Scientist: The target is the minor tail protein from Beephvirinae, possibly just one domain of it: MSGNDNISFTIRVVAATTTLTLNDYVLSVENPAANVTVNLPAVASVPPGRTYIIKRDATATQTVTLDGAGSETINGATTRAVGAAGTAGACVIISDGAEWHVIGSY

The starting design is an 84-residue minibinder: MELNSSEEMLRRGKSGELMRRMMQMVDEMLRQFLQSKKGKKADETQTIELSPEQQELLQEAEEIFRYFLEEKKRGKNFEINVSS

This is the structural model for those sequences.
């Protein structure tokens, strides 16, 4: 069984406000009963270049919002919406060691 | 001067394509995961065993994510729209 390097590719599904952990990679919000906040870890607690993919349920009317730890920012703002209510959406974010950047979305 | 080589222009085009392929893989894996867990409320993490081809794509995508970060820090337009 494989001489390949294993990259830990994880999927976690939530229906309510949560905090990303160091074990997460893909987090998808499905069937929420209320608007969801996805709290990002502090930038200092992750290595530079740490990437997360956050996705939302295409059918839910609730919002999904990324929130930087403390006053930390995502593309220069303390919060970032993931897609729009009622449509599929995603954000690919990456840490530069000081703040978060969105490098892909839909 | 060897700024903005033809190779770099091709890399930018290939990088966008790789981002799309990566997100398509993520979407497909999520769809399969949700079908196995349909209607669930579990806060459950699953590590996905990737095929060698998928693992190669993930490694290439991680490289491209860092490339996009560096381009964004240089002020270039970077938010790749991966839908359709």
């Amino acid at each position: 069984m494989s001489g390949n390097d294993n990259i830990s590719f994880t999927i976690r599904v939530v229906a309510a406000t949560t905090t990303l952990t160091l074990n997460d990679y893909v987090l998808s919000v499905e069937n929420p009963a209320a608007n969801v906040t996805v709290n990002l870890p502090a930038v200092a607690s992750v290595p530079p270049g740490r990437t997360y993919i956050i996705k939302r349920d295409a059918t839910a009317t609730q919002t999904v919002t990324l929130d930087g730890a403390g006053s930390e920012t995502i593309n220069g703002a303390t919060t970032r919406a993931v897609g729009a209510a009622g449509t599929a959406g995603a954000c690919v974010i990456i840490s530069d060691g000081a703040e978060w950047h969105v490098i892909g979305s839909y | 001067m060897e700024l903005n080589s033809s190779e770099e222009m091709l890399r930018r085009g290939k990088s966008g394509e790789l981002m799309r392929r990566m997100m398509q893989m993520v979407d497909e894996m999520l769809r399969q995961f949700l079908q196995s867990k349909k209607g669930k409320k579990a806060d459950e993490t699953q590590t996905i065993e990737l095929s060698p081809e998928q693992q190669e794509l993930l490694q290439e995508a991680e490289e491209i994510f860092r490339y996009f970060l560096e381009e964004k820090k240089r002020g270039k337009n970077f938010e790749i729209n991966v839908s359709s």

Where does it sit?

Colleague: Its two helices lie across the target's strands. The connecting loop pairs backbone to backbone with target F9 and I11, and the tail with target I103 and S105. All structures and binding effects here are computed predictions, not laboratory measurements.

Scientist: In helix 1, binder L30 touches target S28 and K55, while I80 and V82 make the tail's backbone bonds. What does L30Y/I80L/V82L do?

Colleague: Predicted binding is far weaker. Y30 reaches target I11, V13 and E30, but the tail loses its backbone bonds to target S105. Either added bulk or the loosened tail could be responsible.

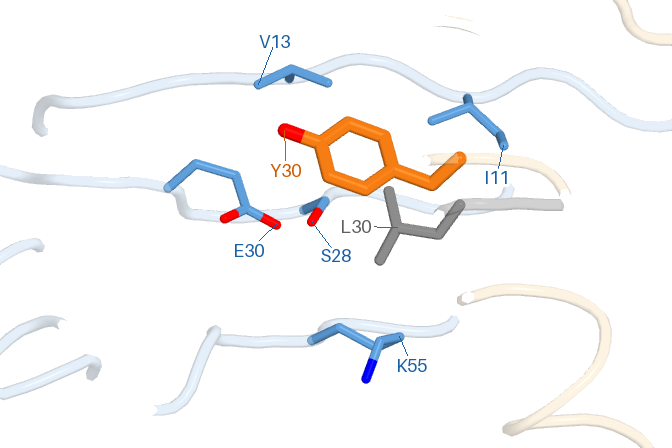
L30Y, with the old side chain gray, the new one orange, and target I11, V13, S28, E30 and K55 blue. Here and below, any dashes link polar atoms that lie close in one sampled model; the description keeps to bonds found in a majority of the models.

Scientist: And V26F/L30Y/Q46I? Binder V26, in helix 1, touches target F9 and V26, and loop residue Q46 pairs with target I11.

Colleague: The calculation strongly disfavors it. No reliable pose emerges, so crowding by the new rings is only a guess.

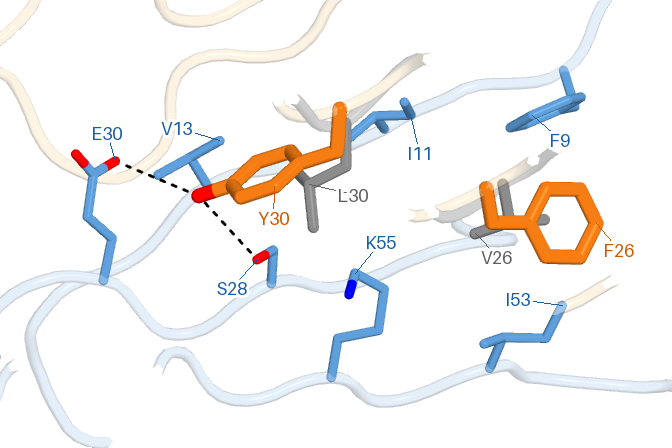
L30Y and V26F near target F9, I11, I53 and K55.

Scientist: What about L30F/L34K/F78W? One turn beyond binder L30, L34 rests on target V13 and E30; the tail's F78 has no steady contact.

Colleague: It underperforms in silico. F30 adds target I11, V13 and V26, K34 forms salt bridges with target E30 and D57, and W78 finds no lasting partner. Binder I48 stops packing against target F9, so the ring at 30 may displace its neighbors.

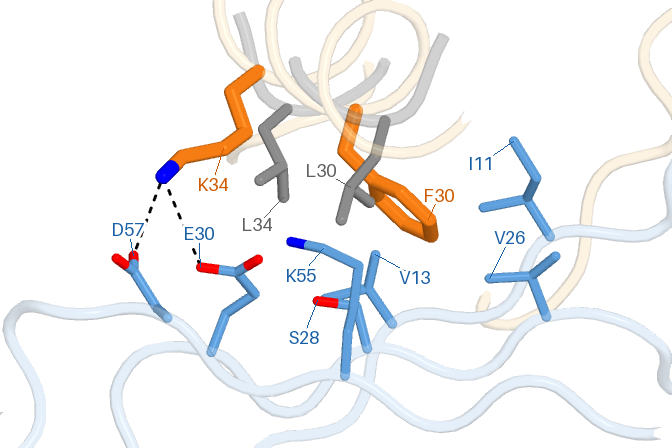
L30F and L34K with target I11, V13, E30, K55 and D57.

Scientist: In helix 2, K72 hydrogen-bonds to target N75 and touches target H101. How does K72F fare?

Colleague: Predicted binding is stronger, making this the incumbent. F72 lies against target I94, H101 and I103. Covering that largely nonpolar patch probably outweighs the lost hydrogen bond.

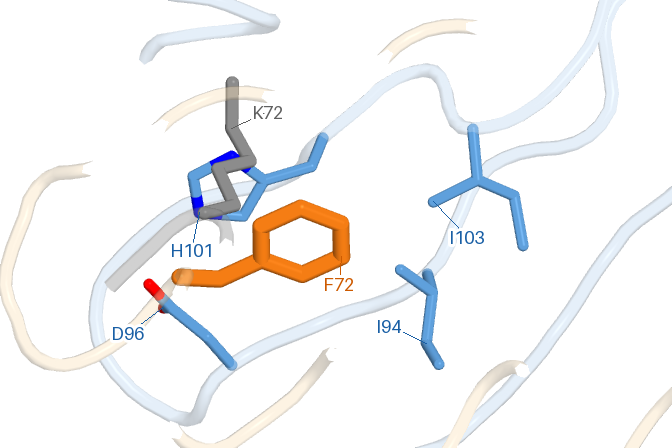
K72F beside target I94, D96, H101 and I103, with the old binder laid onto the new pose.

Scientist: What does Q46V do, where the loop's backbone bonds to target I11?

Colleague: It is disfavored by the calculation. The backbone bond survives and binder T45 leaves target N23, but other contacts appear, so the cause is unclear.

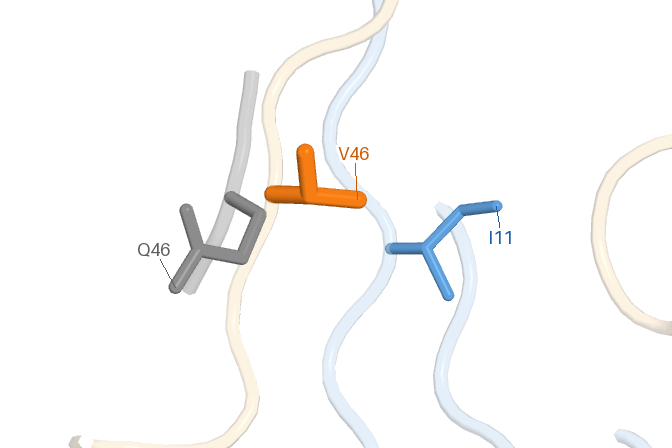
Q46V beside target I11.

Scientist: Consider M29F/E44R/Q55M. M29 in helix 1 touches target F9, loop residue E44 grazes target I11 and R12, and Q55 in helix 2 grazes target I7.

Colleague: This variant underperforms in silico. F29 keeps target F9, R44 bonds to the backbone of target V13, and M55 meets target I7. Binder F33 loses target I11, possibly nudged by the new ring.

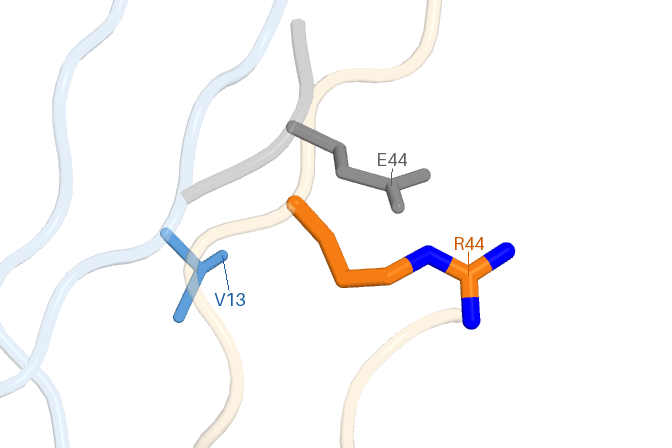
E44R beside target V13.

Scientist: In the loop, D43 has a salt bridge to target R12 and a backbone bond to target V13, while T45 touches target T10 and N23. What about D43L/T45L/Q55E?

Colleague: Predicted binding is much weaker. L43 only brushes target V13, L45 keeps just target T10, and E55 holds nothing steadily. Losing the aspartate's interactions is a plausible cause.

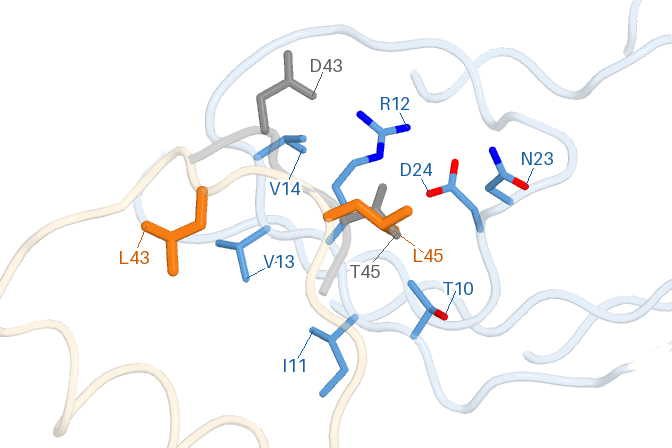
D43L and T45L near target T10, R12, V13 and N23.

Scientist: And T45P alone, at that contact with target T10 and N23?

Colleague: The prediction is essentially unchanged, so T45 stays. Proline keeps both partners and adds target R12, suggesting that threonine's hydroxyl is dispensable.

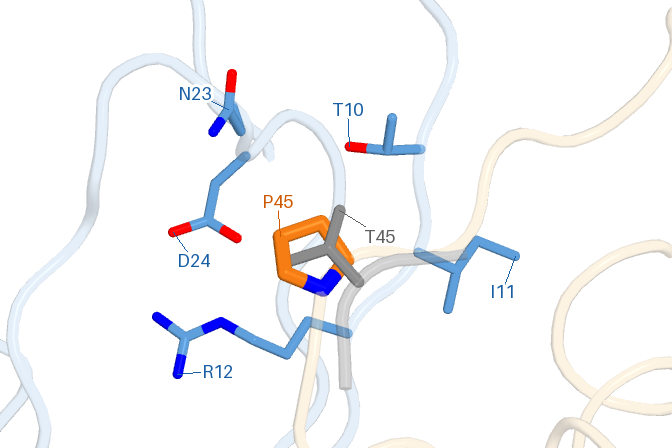
T45P with target T10, R12 and N23.

Scientist: Loop residue L50 touches target F9. The tail's E79 forms a salt bridge with target R80, hydrogen-bonds to target N75 and S105, and touches target V102. What does L50F/Q55F/E79W do?

Colleague: It is heavily disfavored by the calculation. Both phenylalanines reach target F9, but W79 merely skims the surface and the pose shifts. Tryptophan probably cannot replace the glutamate's polar network.

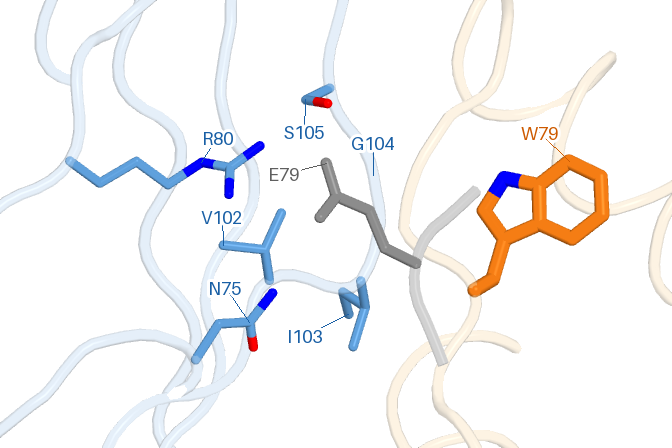
E79W near target N75, R80, V102 and S105.

Scientist: How about Q46T/Q55L/E62Y? E62, in helix 2, hydrogen-bonds to target Y25.

Colleague: It performs about equally in silico, and the incumbent stays. T46 keeps the backbone bond, L55 has no steady partner, and Y62 keeps the hydrogen bond while packing against target Y25 and T51. Binder L58 loses target Y25, perhaps offsetting that gain.

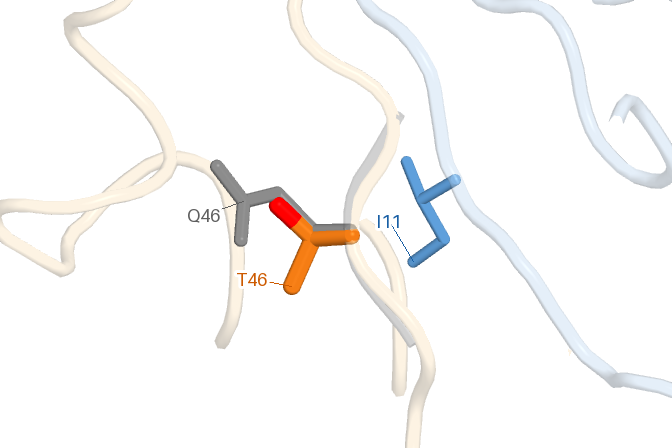
Q46T beside target I11.

Scientist: T45Y/Q55Y/F72K changes the loop's contact with target T10 and N23, the slight one with target I7, and the ring on target I94, H101 and I103. What happens?

Colleague: Predicted binding is weaker. Y45 touches target R12, N23 and D24 and hydrogen-bonds to target T21, while Y55 settles on nothing. K72 regains target N75 but gives up target I94 and I103, a likely cost given the earlier K72F result.

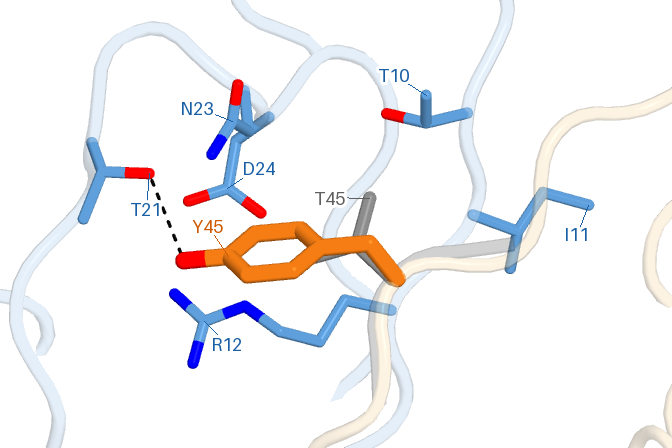
T45Y near target R12, T21, N23 and D24.

Scientist: M19, in helix 1, lies on target V92, I103 and G104. What about M19N?

Colleague: The calculation disfavors it. Asparagine hydrogen-bonds to the backbone of target I103 but loses the packing, which this greasy spot apparently rewards more.

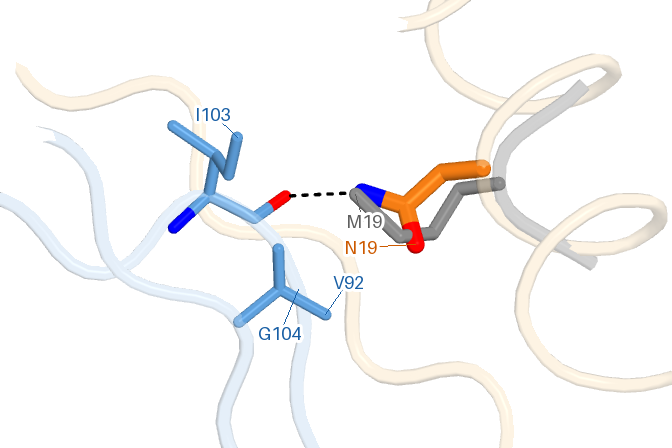
M19N with target V92, I103 and G104.

Scientist: And Q55M by itself, where glutamine grazes target I7?

Colleague: Predicted binding hardly moves, and Q55 stays. Methionine makes no lasting contact. This suggests that M29F/E44R/Q55M suffers from its other substitutions.

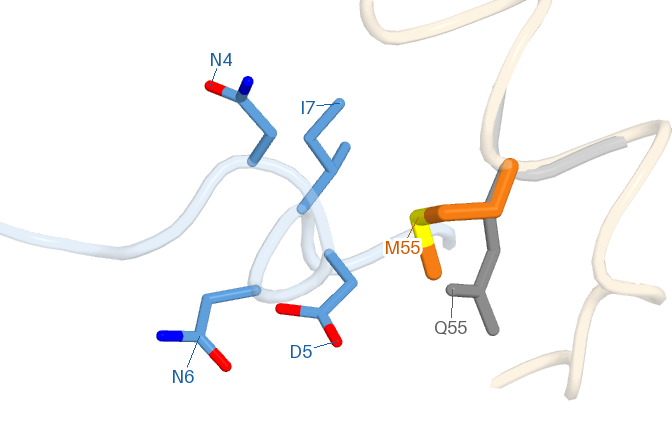
Q55M near target N4, D5, N6 and I7.

Scientist: Take T45E/F78R/E79D. Binder T45 touches target T10 and N23, F78 brushes target V102 and I103, and E79 holds its network around target R80.

Colleague: It underperforms badly in silico. E45 sits near the like charge of target D24, and neither R78 nor D79 keeps a steady contact. Repulsion may contribute, and aspartate may be too short for the glutamate's partners.

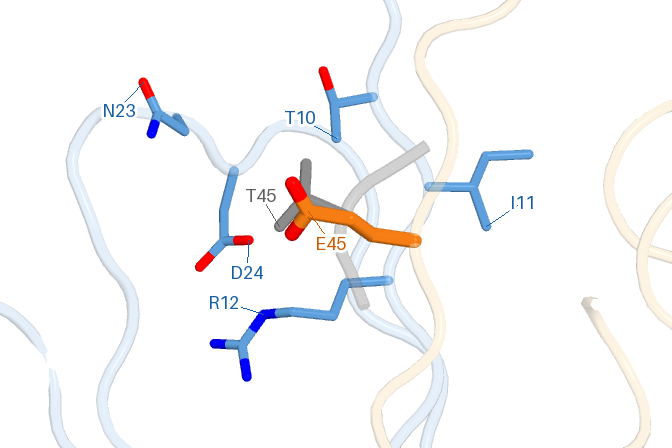
T45E near target T10, R12, N23 and D24.

Scientist: What of L30V/A42L/I48V? Binder L30 touches target S28 and K55. In the loop, A42 grazes target V13, and I48 packs against target F9 and I11.

Colleague: It is favored by the calculation and becomes the incumbent. V30 keeps target K55, L42 rests on target V13, and V48 keeps target I11 and its backbone bond to target F9. Both helices gain contacts, so smaller side chains may let them settle while leucine fills a gap. No single substitution can be credited.

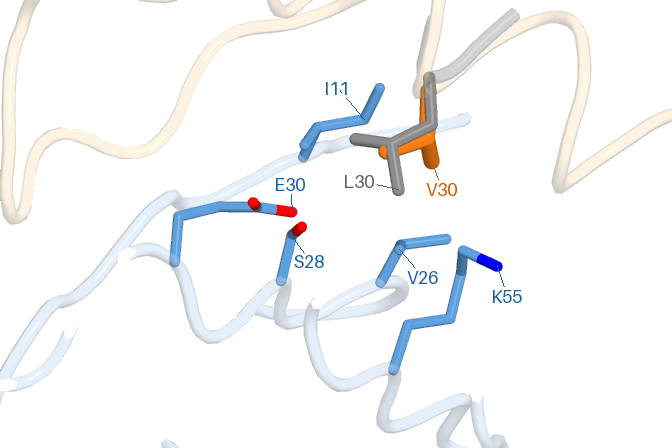
L30V with target I11, V26, S28, E30 and K55.

Scientist: Binder L34 rests on target V13 and E30. What does L34K do alone?

Colleague: It comes out about level in silico and is not kept. Lysine trades target V13 for a salt bridge with target E30, apparently an even exchange.

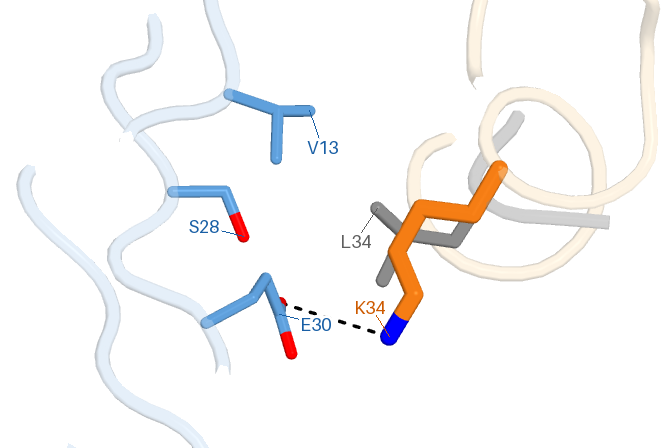
L34K beside target V13, S28 and E30.

Scientist: And D43Y/V48A/K73R? Binder D43 holds target R12 and V13, V48 holds target F9 and I11, and K73 in helix 2 skims target D96.

Colleague: Predicted binding is far weaker. There is no dependable pose to interpret, though removing the salt bridge and trimming the valine could loosen the loop.

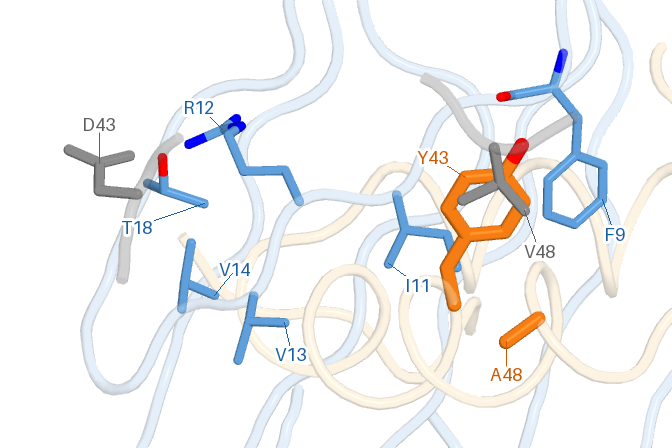
D43Y and V48A near target F9, I11, R12 and V13, with the variant laid onto the earlier design's pose.

Scientist: In helix 1, M23 lies on target A90, V92 and G104 through Y106, and M29 on target F9. The binder's terminal S84 has no steady partner. How does M23F/M29L/S84Q fare?

Colleague: It outperforms the incumbent in silico and replaces it. F23 and L29 keep the same partners, while Q84 takes over target Y106 from binder S83. A rigid ring may suit the surface around target G104 better than flexible methionine, but its effect is not isolated.

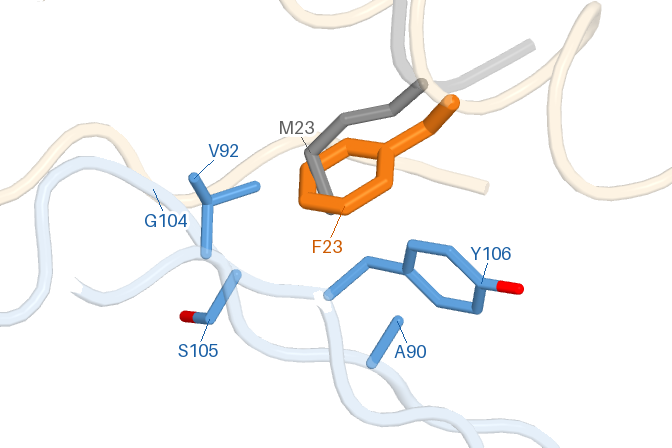
M23F with target A90, V92, G104, S105 and Y106.

Scientist: Which design is best overall?

Colleague: The one carrying M23F/M29L/L30V/A42L/I48V/K72F/S84Q, with a confidently modelled interface and far stronger predicted binding than the start: MELNSSEEMLRRGKSGELMRRMFQMVDELVRQFLQSKKGKKLDETQTVELSPEQQELLQEAEEIFRYFLEEFKRGKNFEINVSQ

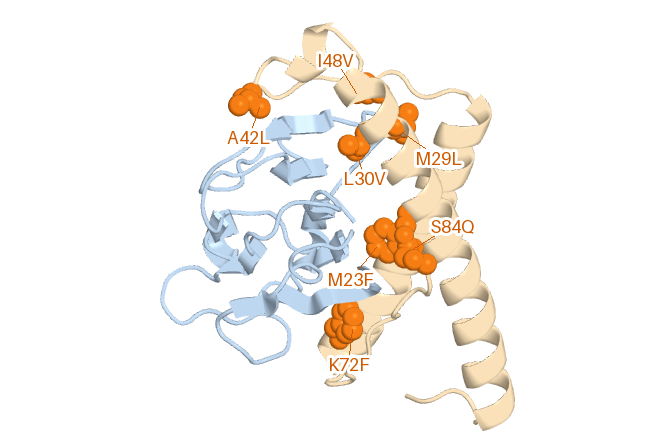
The final complex, with the target pale blue, the binder pale orange, and side chains that differ from the start as orange spheres.

Scientist: So what does this target want from a binder?

Colleague: The predictions favor nonpolar helix faces over target V92, I94 and I103. Single substitutions support phenylalanine over lysine at binder position 72 and methionine over asparagine at 19. Binder F23, L29, V30, L42, V48 and Q84 have support only in combination.

They also favor keeping the backbone pairing on both sides, along target F9 to V13 and at target I103 and S105, with binder D43 facing target R12 and E79 facing target R80. Every variant replacing either acid fares far worse, though each carries other changes.

The predictions argue against aromatic rings at binder position 30, valine at 46 and, more tentatively, an acid at 45 beside target D24. Binder positions 34, 45 and 55 tolerate some changes without benefit, and added contacts alone do not ensure stronger predicted binding.